Mutating a nanobody against a cupin

The target was a cupin from the Terrabacteria group, possibly a single domain of the protein: MPVNKREDRPLTQMMVGVQRRTMLWGNSMLLAEIHIEPGGEVPLHDHPYEQIGYCIEGTFDFDIGEETHHIEAGGSWVVPSNVPHRAVATSKCFLVEVWSPARDDYKN

The starting nanobody, numbered sequentially like the target, was: QVQLVESGGGLVQPGGSLRLSCAASGFTFSDALMNWYRQVPGQGLEWVTSIYPSGGTEYADSVKGRFTVSRDNPKSTVSLQMNSLKPEDTGVYYCMAVIVRRRTPAHWGQGTQVTVSS

The two are predicted to dock like this:
Amino acid sequence: MPVNKREDRPLTQMMVGVQRRTMLWGNSMLLAEIHIEPGGEVPLHDHPYEQIGYCIEGTFDFDIGEETHHIEAGGSWVVPSNVPHRAVATSKCFLVEVWSPARDDYKN
Amino acid sequence: QVQLVESGGGLVQPGGSLRLSCAASGFTFSDALMNWYRQVPGQGLEWVTSIYPSGGTEYADSVKGRFTVSRDNPKSTVSLQMNSLKPEDTGVYYCMAVIVRRRTPAHWGQGTQVTVSS
Repeated sequence: MPVNKREDRPLTQMMVGVQRRTMLWGNSMLLAEIHIEPGGEVPLHDHPYEQIGYCIEGTFDFDIGEETHHIEAGGSWVVPSNVPHRAVATSKCFLVEVWSPARDDYKN
Repeated sequence: QVQLVESGGGLVQPGGSLRLSCAASGFTFSDALMNWYRQVPGQGLEWVTSIYPSGGTEYADSVKGRFTVSRDNPKSTVSLQMNSLKPEDTGVYYCMAVIVRRRTPAHWGQGTQVTVSS
């Protein structure tokens, strides 16, 4: 599927206050929307995927490795493979993220 | 010691109203993002509404126009006025605080039951 619309893709609850909409994937990359309600948290975790994101709307505190960053709309980040990271929304957030390789657990 | 204590829950008929209150202590209340979440039977916790330190508010689409959140910083309280209640609003309502300063965990109250039933 080379092209998708938001309304044709399901919104999946990931955890309390955090939802994902997987938009599409290719052989090497997967792209998704991440929506975080105010106060919602993606707890500290790691994975073998490299992850790049862009903040469309809102603000959040983002721990990457040993550093804490405050991200706002227009901000971007890279999380290298296996680096621990954590996000806490300080306002309602809309993010776009890509994982490489294309993570199979998000293919729906 | 951070504490959040919800009150004002109860049984109400469809179309009725309730006012929830959350009393906060143990932190600088005026710096906190204050949130209401609810546990609906058979579903996970869902976000209901938030009120920012600035006083700005946001609402889930399902409650917009029916619910109003407010805060009283001198009294360290947040309130939720719930009007035009529906059976779908039944659940345990939790007050939650995020201190907008980094690395502090979210603080949750113990919840108050709201039941909307004929």

All structures and binding outcomes described here were predicted from models of the complex, not measured.

The first mutant changed leucine 33 to glutamine in CDR1 and was predicted to bind much worse than the starting design, the initial reference. Leu33 had packed against the target's Pro38 and Thr90, whereas the mutant could not be placed with confidence. A polar amide probably suited this patch less well than a hydrocarbon side chain.

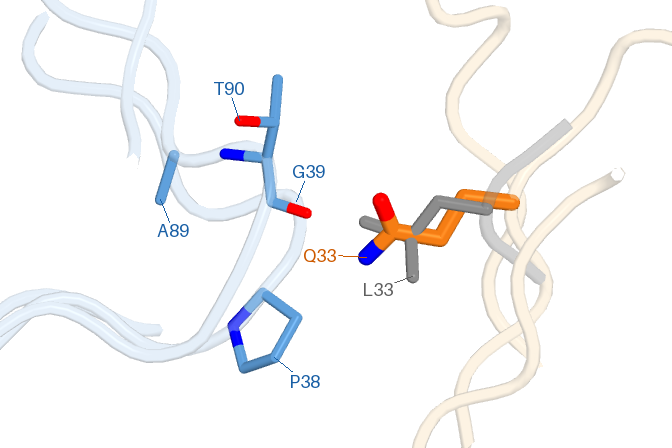
Leucine 33 to glutamine near target Pro38 and Thr90, with the old side chain gray, the new one orange and target residues blue. Throughout, dashed lines are the polar contacts of just the one model drawn; the text counts only contacts that most of the models share.

Changing valine 98 to phenylalanine and arginine 103 to leucine, both in CDR3, weakened predicted binding. Val98 had rested on the target's Gly39 and Val88, while Arg103 had formed a salt bridge with its Asp63 and a hydrogen bond with its Thr68. No reliable binding mode emerged. Either crowding by the ring or loss of the charge could have been responsible.

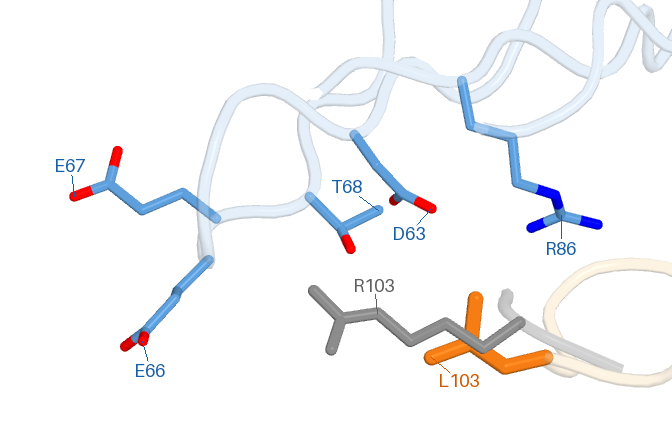
Arginine 103 to leucine, with target Asp63, Thr68 and Arg86.

Mutating arginine 102 to lysine in CDR3 left predicted binding about the same. Arginine had only brushed the target's Asp61, and lysine brushed Asp61 and Arg86. Although the nanobody's Trp108 gained contact with target Val16, this peripheral exchange of positive residues was not kept.

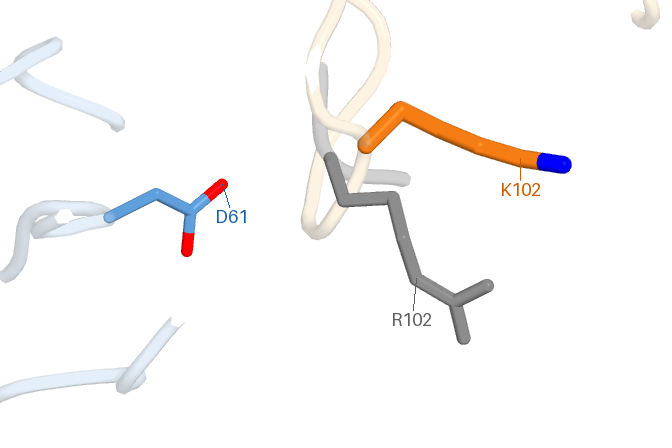
Arginine 102 to lysine, with target Asp61.

The next mutant combined serine 50 to glutamine in CDR2 with arginine 103 to glutamate, and its predicted binding was far weaker. Its position on the target was uncertain. Glutamine may have been too long to replace Ser50 against target Pro38, and glutamate would be expected to repel Asp63, the arginine's former partner.

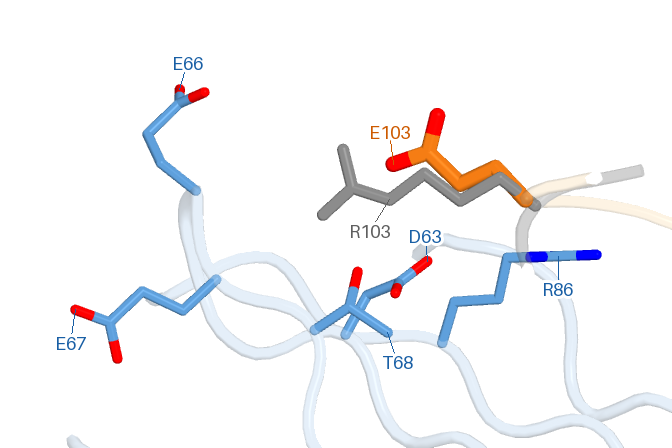
Arginine 103 to glutamate, overlaid on the reference pose near target Asp63 and Glu66.

With tyrosine 52 changed to glutamine in CDR2, the nanobody was predicted to bind better. Tyrosine had packed on the target's Ser91; glutamine instead hydrogen-bonded to the backbone of Thr90. The nanobody's Glu58 also gained a hydrogen bond to the backbone of Lys92. This target loop seemed to offer more to polar partners than to a ring. The mutant became the reference.

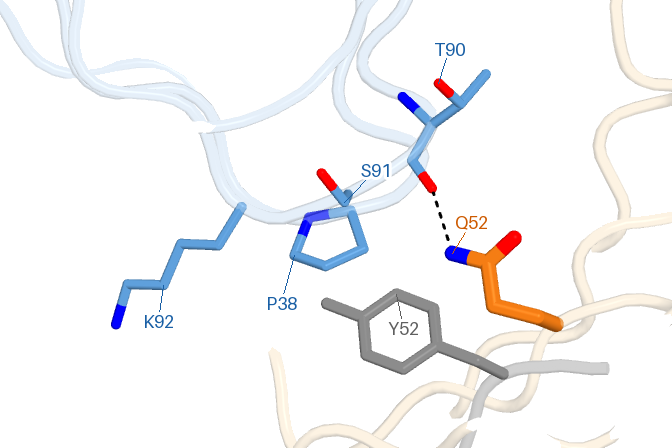
Tyrosine 52 to glutamine, with target Thr90, Ser91 and Lys92.

Returning glutamine 52 to tyrosine while changing valine 100 to glutamate in CDR3 was expected to hurt greatly. Tyrosine resumed packing on target Ser91, and both newly gained hydrogen bonds disappeared. Glu100 found no stable partner, whereas valine had packed on target Thr90. The reversion presumably explained part of the loss, and an acid near the target's Asp61 may have added to it.

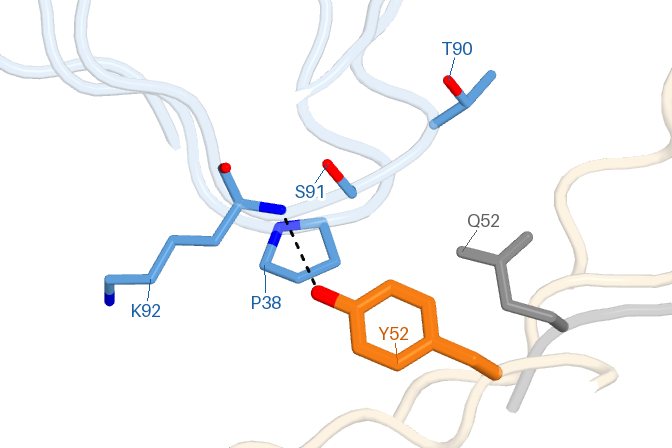
Glutamine 52 to tyrosine, with target Thr90, Ser91 and Lys92.

Predicted binding fell sharply when leucine 33 was mutated to tyrosine. Leucine's packing on target Pro38 and Thr90 gave way to an unresolved binding mode. The larger ring may not have fitted among the surrounding residues as they stood in this reference.

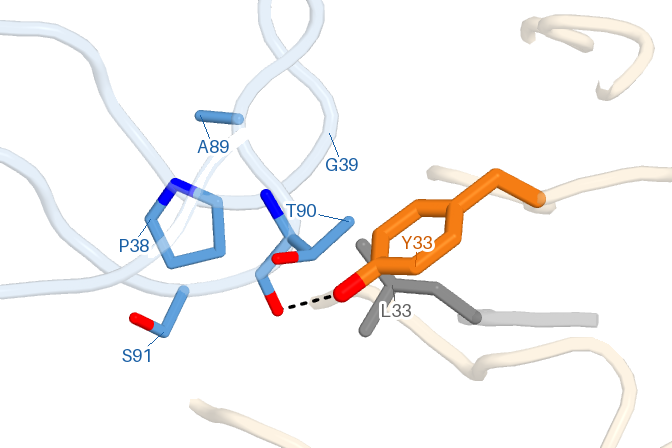
Leucine 33 to tyrosine, with target Pro38, Gly39 and Thr90.

A mutant with valine 100 changed to histidine was predicted to bind much worse. Valine had lain against target Thr90, but the histidine mutant had no dependable placement. As with glutamate, a larger and more polar side chain seemed poorly suited to this position.

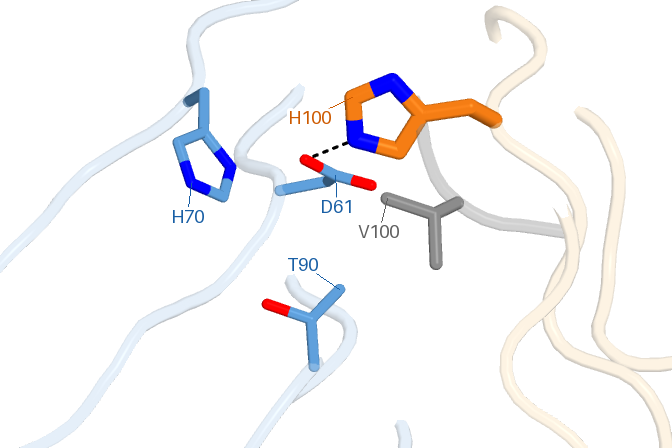
Valine 100 to histidine, with target Asp61, His70 and Thr90.

Mutation of asparagine 35 to tryptophan in CDR1 was expected to hurt considerably. Asn35 had only grazed the target's Pro38 and Gly39, yet replacing it left the complex ill defined. A light contact need not mean spare room, and the bulky indole probably could not fit.

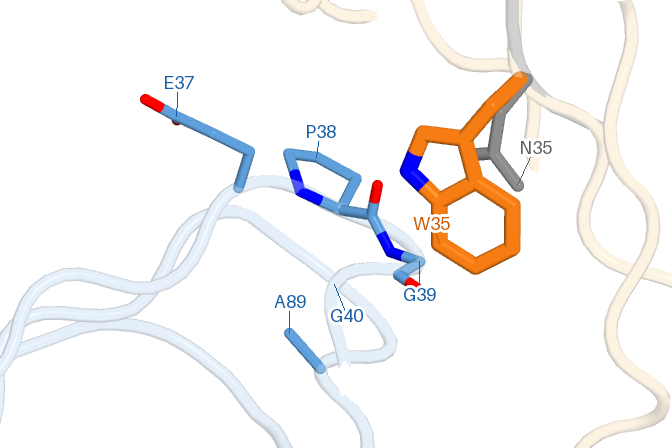
Asparagine 35 to tryptophan, overlaid on the reference pose near target Pro38 and Gly39.

Arginine 101 to aspartate and arginine 103 to proline, made together in CDR3, gave far weaker predicted binding. Arg101 had packed on target His70 and used its backbone to hydrogen-bond to Asp61, while Arg103 had engaged Asp63 and Thr68. The mutant found no convincing orientation. Removing two positive charges and adding a negative one beside an acidic surface was a likely cause, though the mutations were not tested separately.

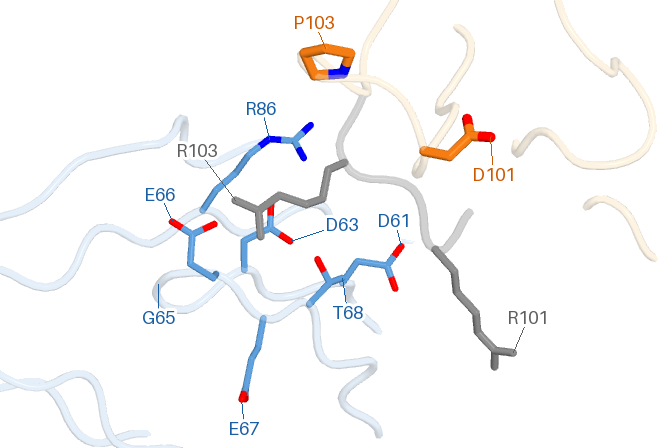
Arginine 101 to aspartate and arginine 103 to proline, overlaid on the reference pose near target Asp61, Asp63 and Thr68.

Changing threonine 104 to serine and alanine 106 to proline in CDR3 was expected to help. The backbone of Thr104 had hydrogen-bonded to target Arg86, whereas serine only lightly touched Arg86 and Val88. Alanine had scarcely reached target Glu41, but proline packed on both Glu41 and Val88. Arg103 also gained packing on target Glu66 and a hydrogen bond to the backbone of Gly65. Proline may have filled space and stiffened the loop, although neither mutation could be credited alone. Both entered the reference.

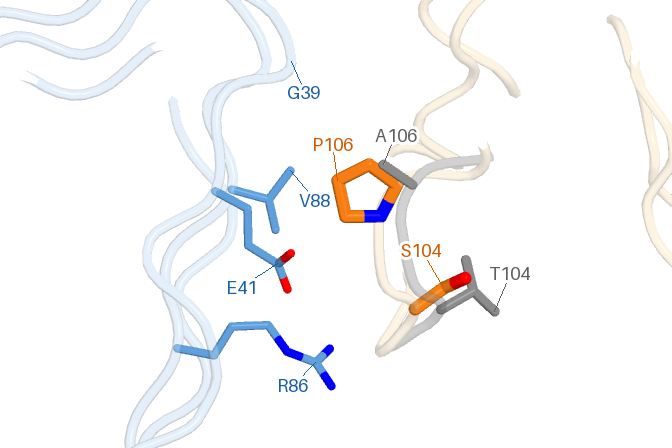
Threonine 104 to serine and alanine 106 to proline, with target Glu41, Arg86 and Val88.

A mutant carrying serine 50 to aspartate and, in CDR3, proline 105 to methionine was predicted to bind far worse. Ser50 had packed on target Pro38, and Pro105 had skimmed Glu41 and Arg86. The model did not settle on a complex. Burying a charge against Pro38 or loosening CDR3 could each have been costly.

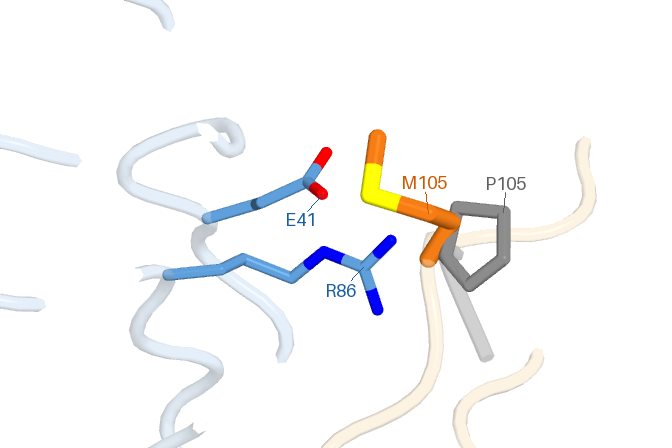
Proline 105 to methionine, overlaid on the reference pose near target Glu41 and Arg86.

Predicted binding was stronger after arginine 102 was mutated to serine. Like lysine earlier, serine made only glancing contact with target Asp61 and Arg86, and Arg103 lost its packing on Glu66. The contacts did not explain the gain. This mutant became the reference.

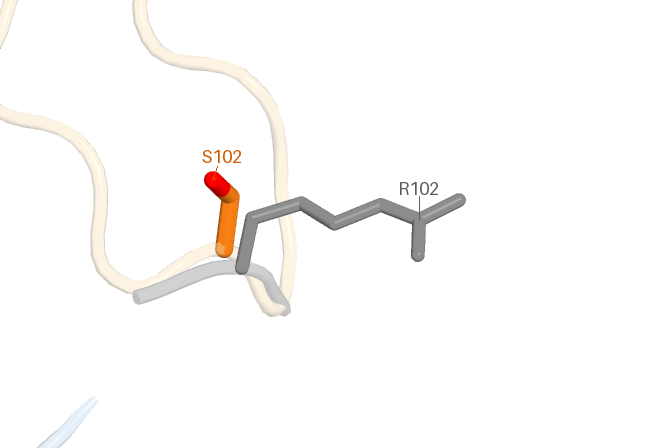
Arginine 102 to serine, with no target residue near enough to be drawn.

Replacing asparagine 35 with arginine made predicted binding much weaker. Asparagine's faint contact with target Pro38 and Gly39 was exchanged for an uncertain placement of the nanobody. Since tryptophan had behaved likewise despite very different chemistry, size was probably the shared problem.

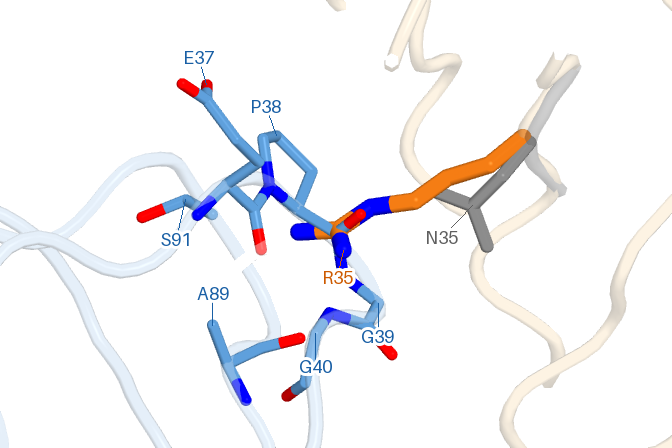
Asparagine 35 to arginine, overlaid on the reference pose near target Glu37, Pro38 and Gly39.

When leucine 33 to tyrosine was combined with valine 100 to proline, the mutant was predicted to bind better. Tyr33 kept leucine's packing on target Thr90 but not on Pro38, while Pro100 gave up valine's contact with Thr90 and merely brushed Asp61. Arg101 shifted its packing from target His70 to Thr68, and Arg103 regained Glu66 and hydrogen-bonded to the backbone of Glu67. Gln52 lost its hydrogen bond to Thr90.

The same tyrosine had been expected to hurt when introduced alone. Proline may have made room by withdrawing from Thr90, although the mutations at 102, 104 and 106 had also arrived in the meantime. The pair was carried into the reference.

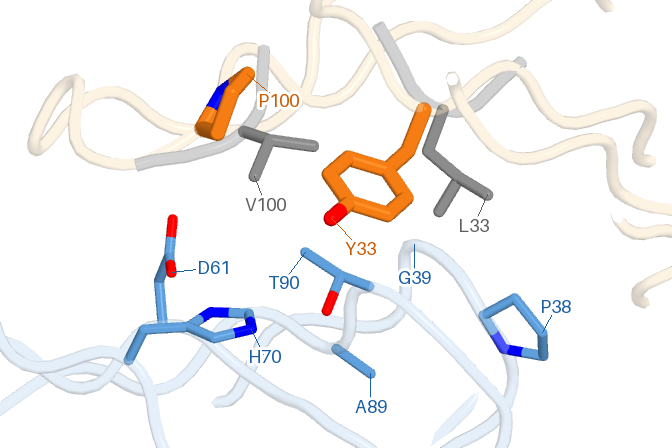
Leucine 33 to tyrosine and valine 100 to proline, with target Pro38, Asp61 and Thr90.

Mutating arginine 103 to glutamine was expected to hurt severely. Arginine had packed on target Asp63 and Glu66 and hydrogen-bonded to Thr68, to the backbones of Gly65 and Glu67 and, through its own backbone, to Arg86. Glutamine kept only faint contacts. Arg101 slipped back from Thr68 to His70, and Glu58 lost its hydrogen bond to Lys92. A shorter, neutral side chain apparently could not sustain this network.

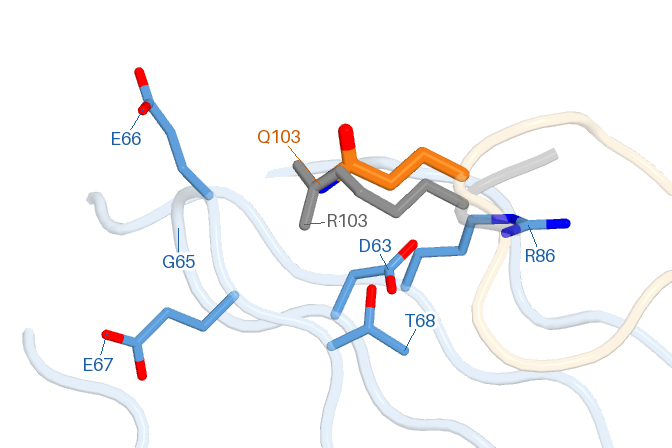
Arginine 103 to glutamine, with target Asp63, Gly65, Glu66, Glu67, Thr68 and Arg86.

The best design was therefore the reference carrying Tyr33, Gln52, Pro100, Ser102, Ser104 and Pro106. Its interface was modeled with confidence, and it was predicted to bind far better than the starting nanobody.

Its sequence was: QVQLVESGGGLVQPGGSLRLSCAASGFTFSDAYMNWYRQVPGQGLEWVTSIQPSGGTEYADSVKGRFTVSRDNPKSTVSLQMNSLKPEDTGVYYCMAVIPRSRSPPHWGQGTQVTVSS

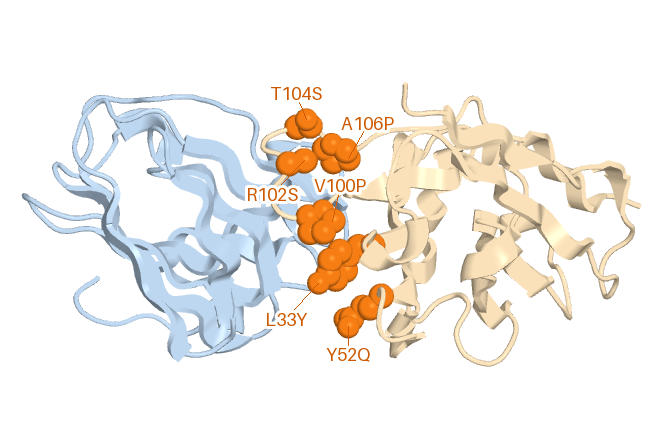
The final complex, with the target pale blue, the nanobody pale orange and side chains that differ from the start as orange spheres.

The predictions favored a binder that engaged two kinds of surface on this cupin. The acidic stretch from Asp61 to Thr68 called for arginine at binder position 103, with its reach, charge and multiple hydrogen bond donors; every mutant lacking it was predicted to bind worse. Arg101 contributed alongside it, whereas position 102 did better with a small serine.

The second surface, around target Val16, Pro38, Gly39 and Val88, was covered mainly by hydrophobic and aromatic residues: the binder's Tyr37, Leu45, Trp47, Met96 and Val98, together with Ser50. Of these, only positions 50 and 98 were varied, and never singly. At the margins, the predictions favored Glu58 against the target's Ser91 and Lys92, glutamine over tyrosine at 52, Pro106 against Glu41 in company with Ser104, and Tyr33 on Thr90 when accompanied by Pro100.

They argued against large side chains at 35, glutamine at 33 and histidine at 100. Less certainly, because the evidence came from double mutants, they also disfavored enlarging residues 50 and 98, replacing Pro105, and adding acids at 50, 100 or 101.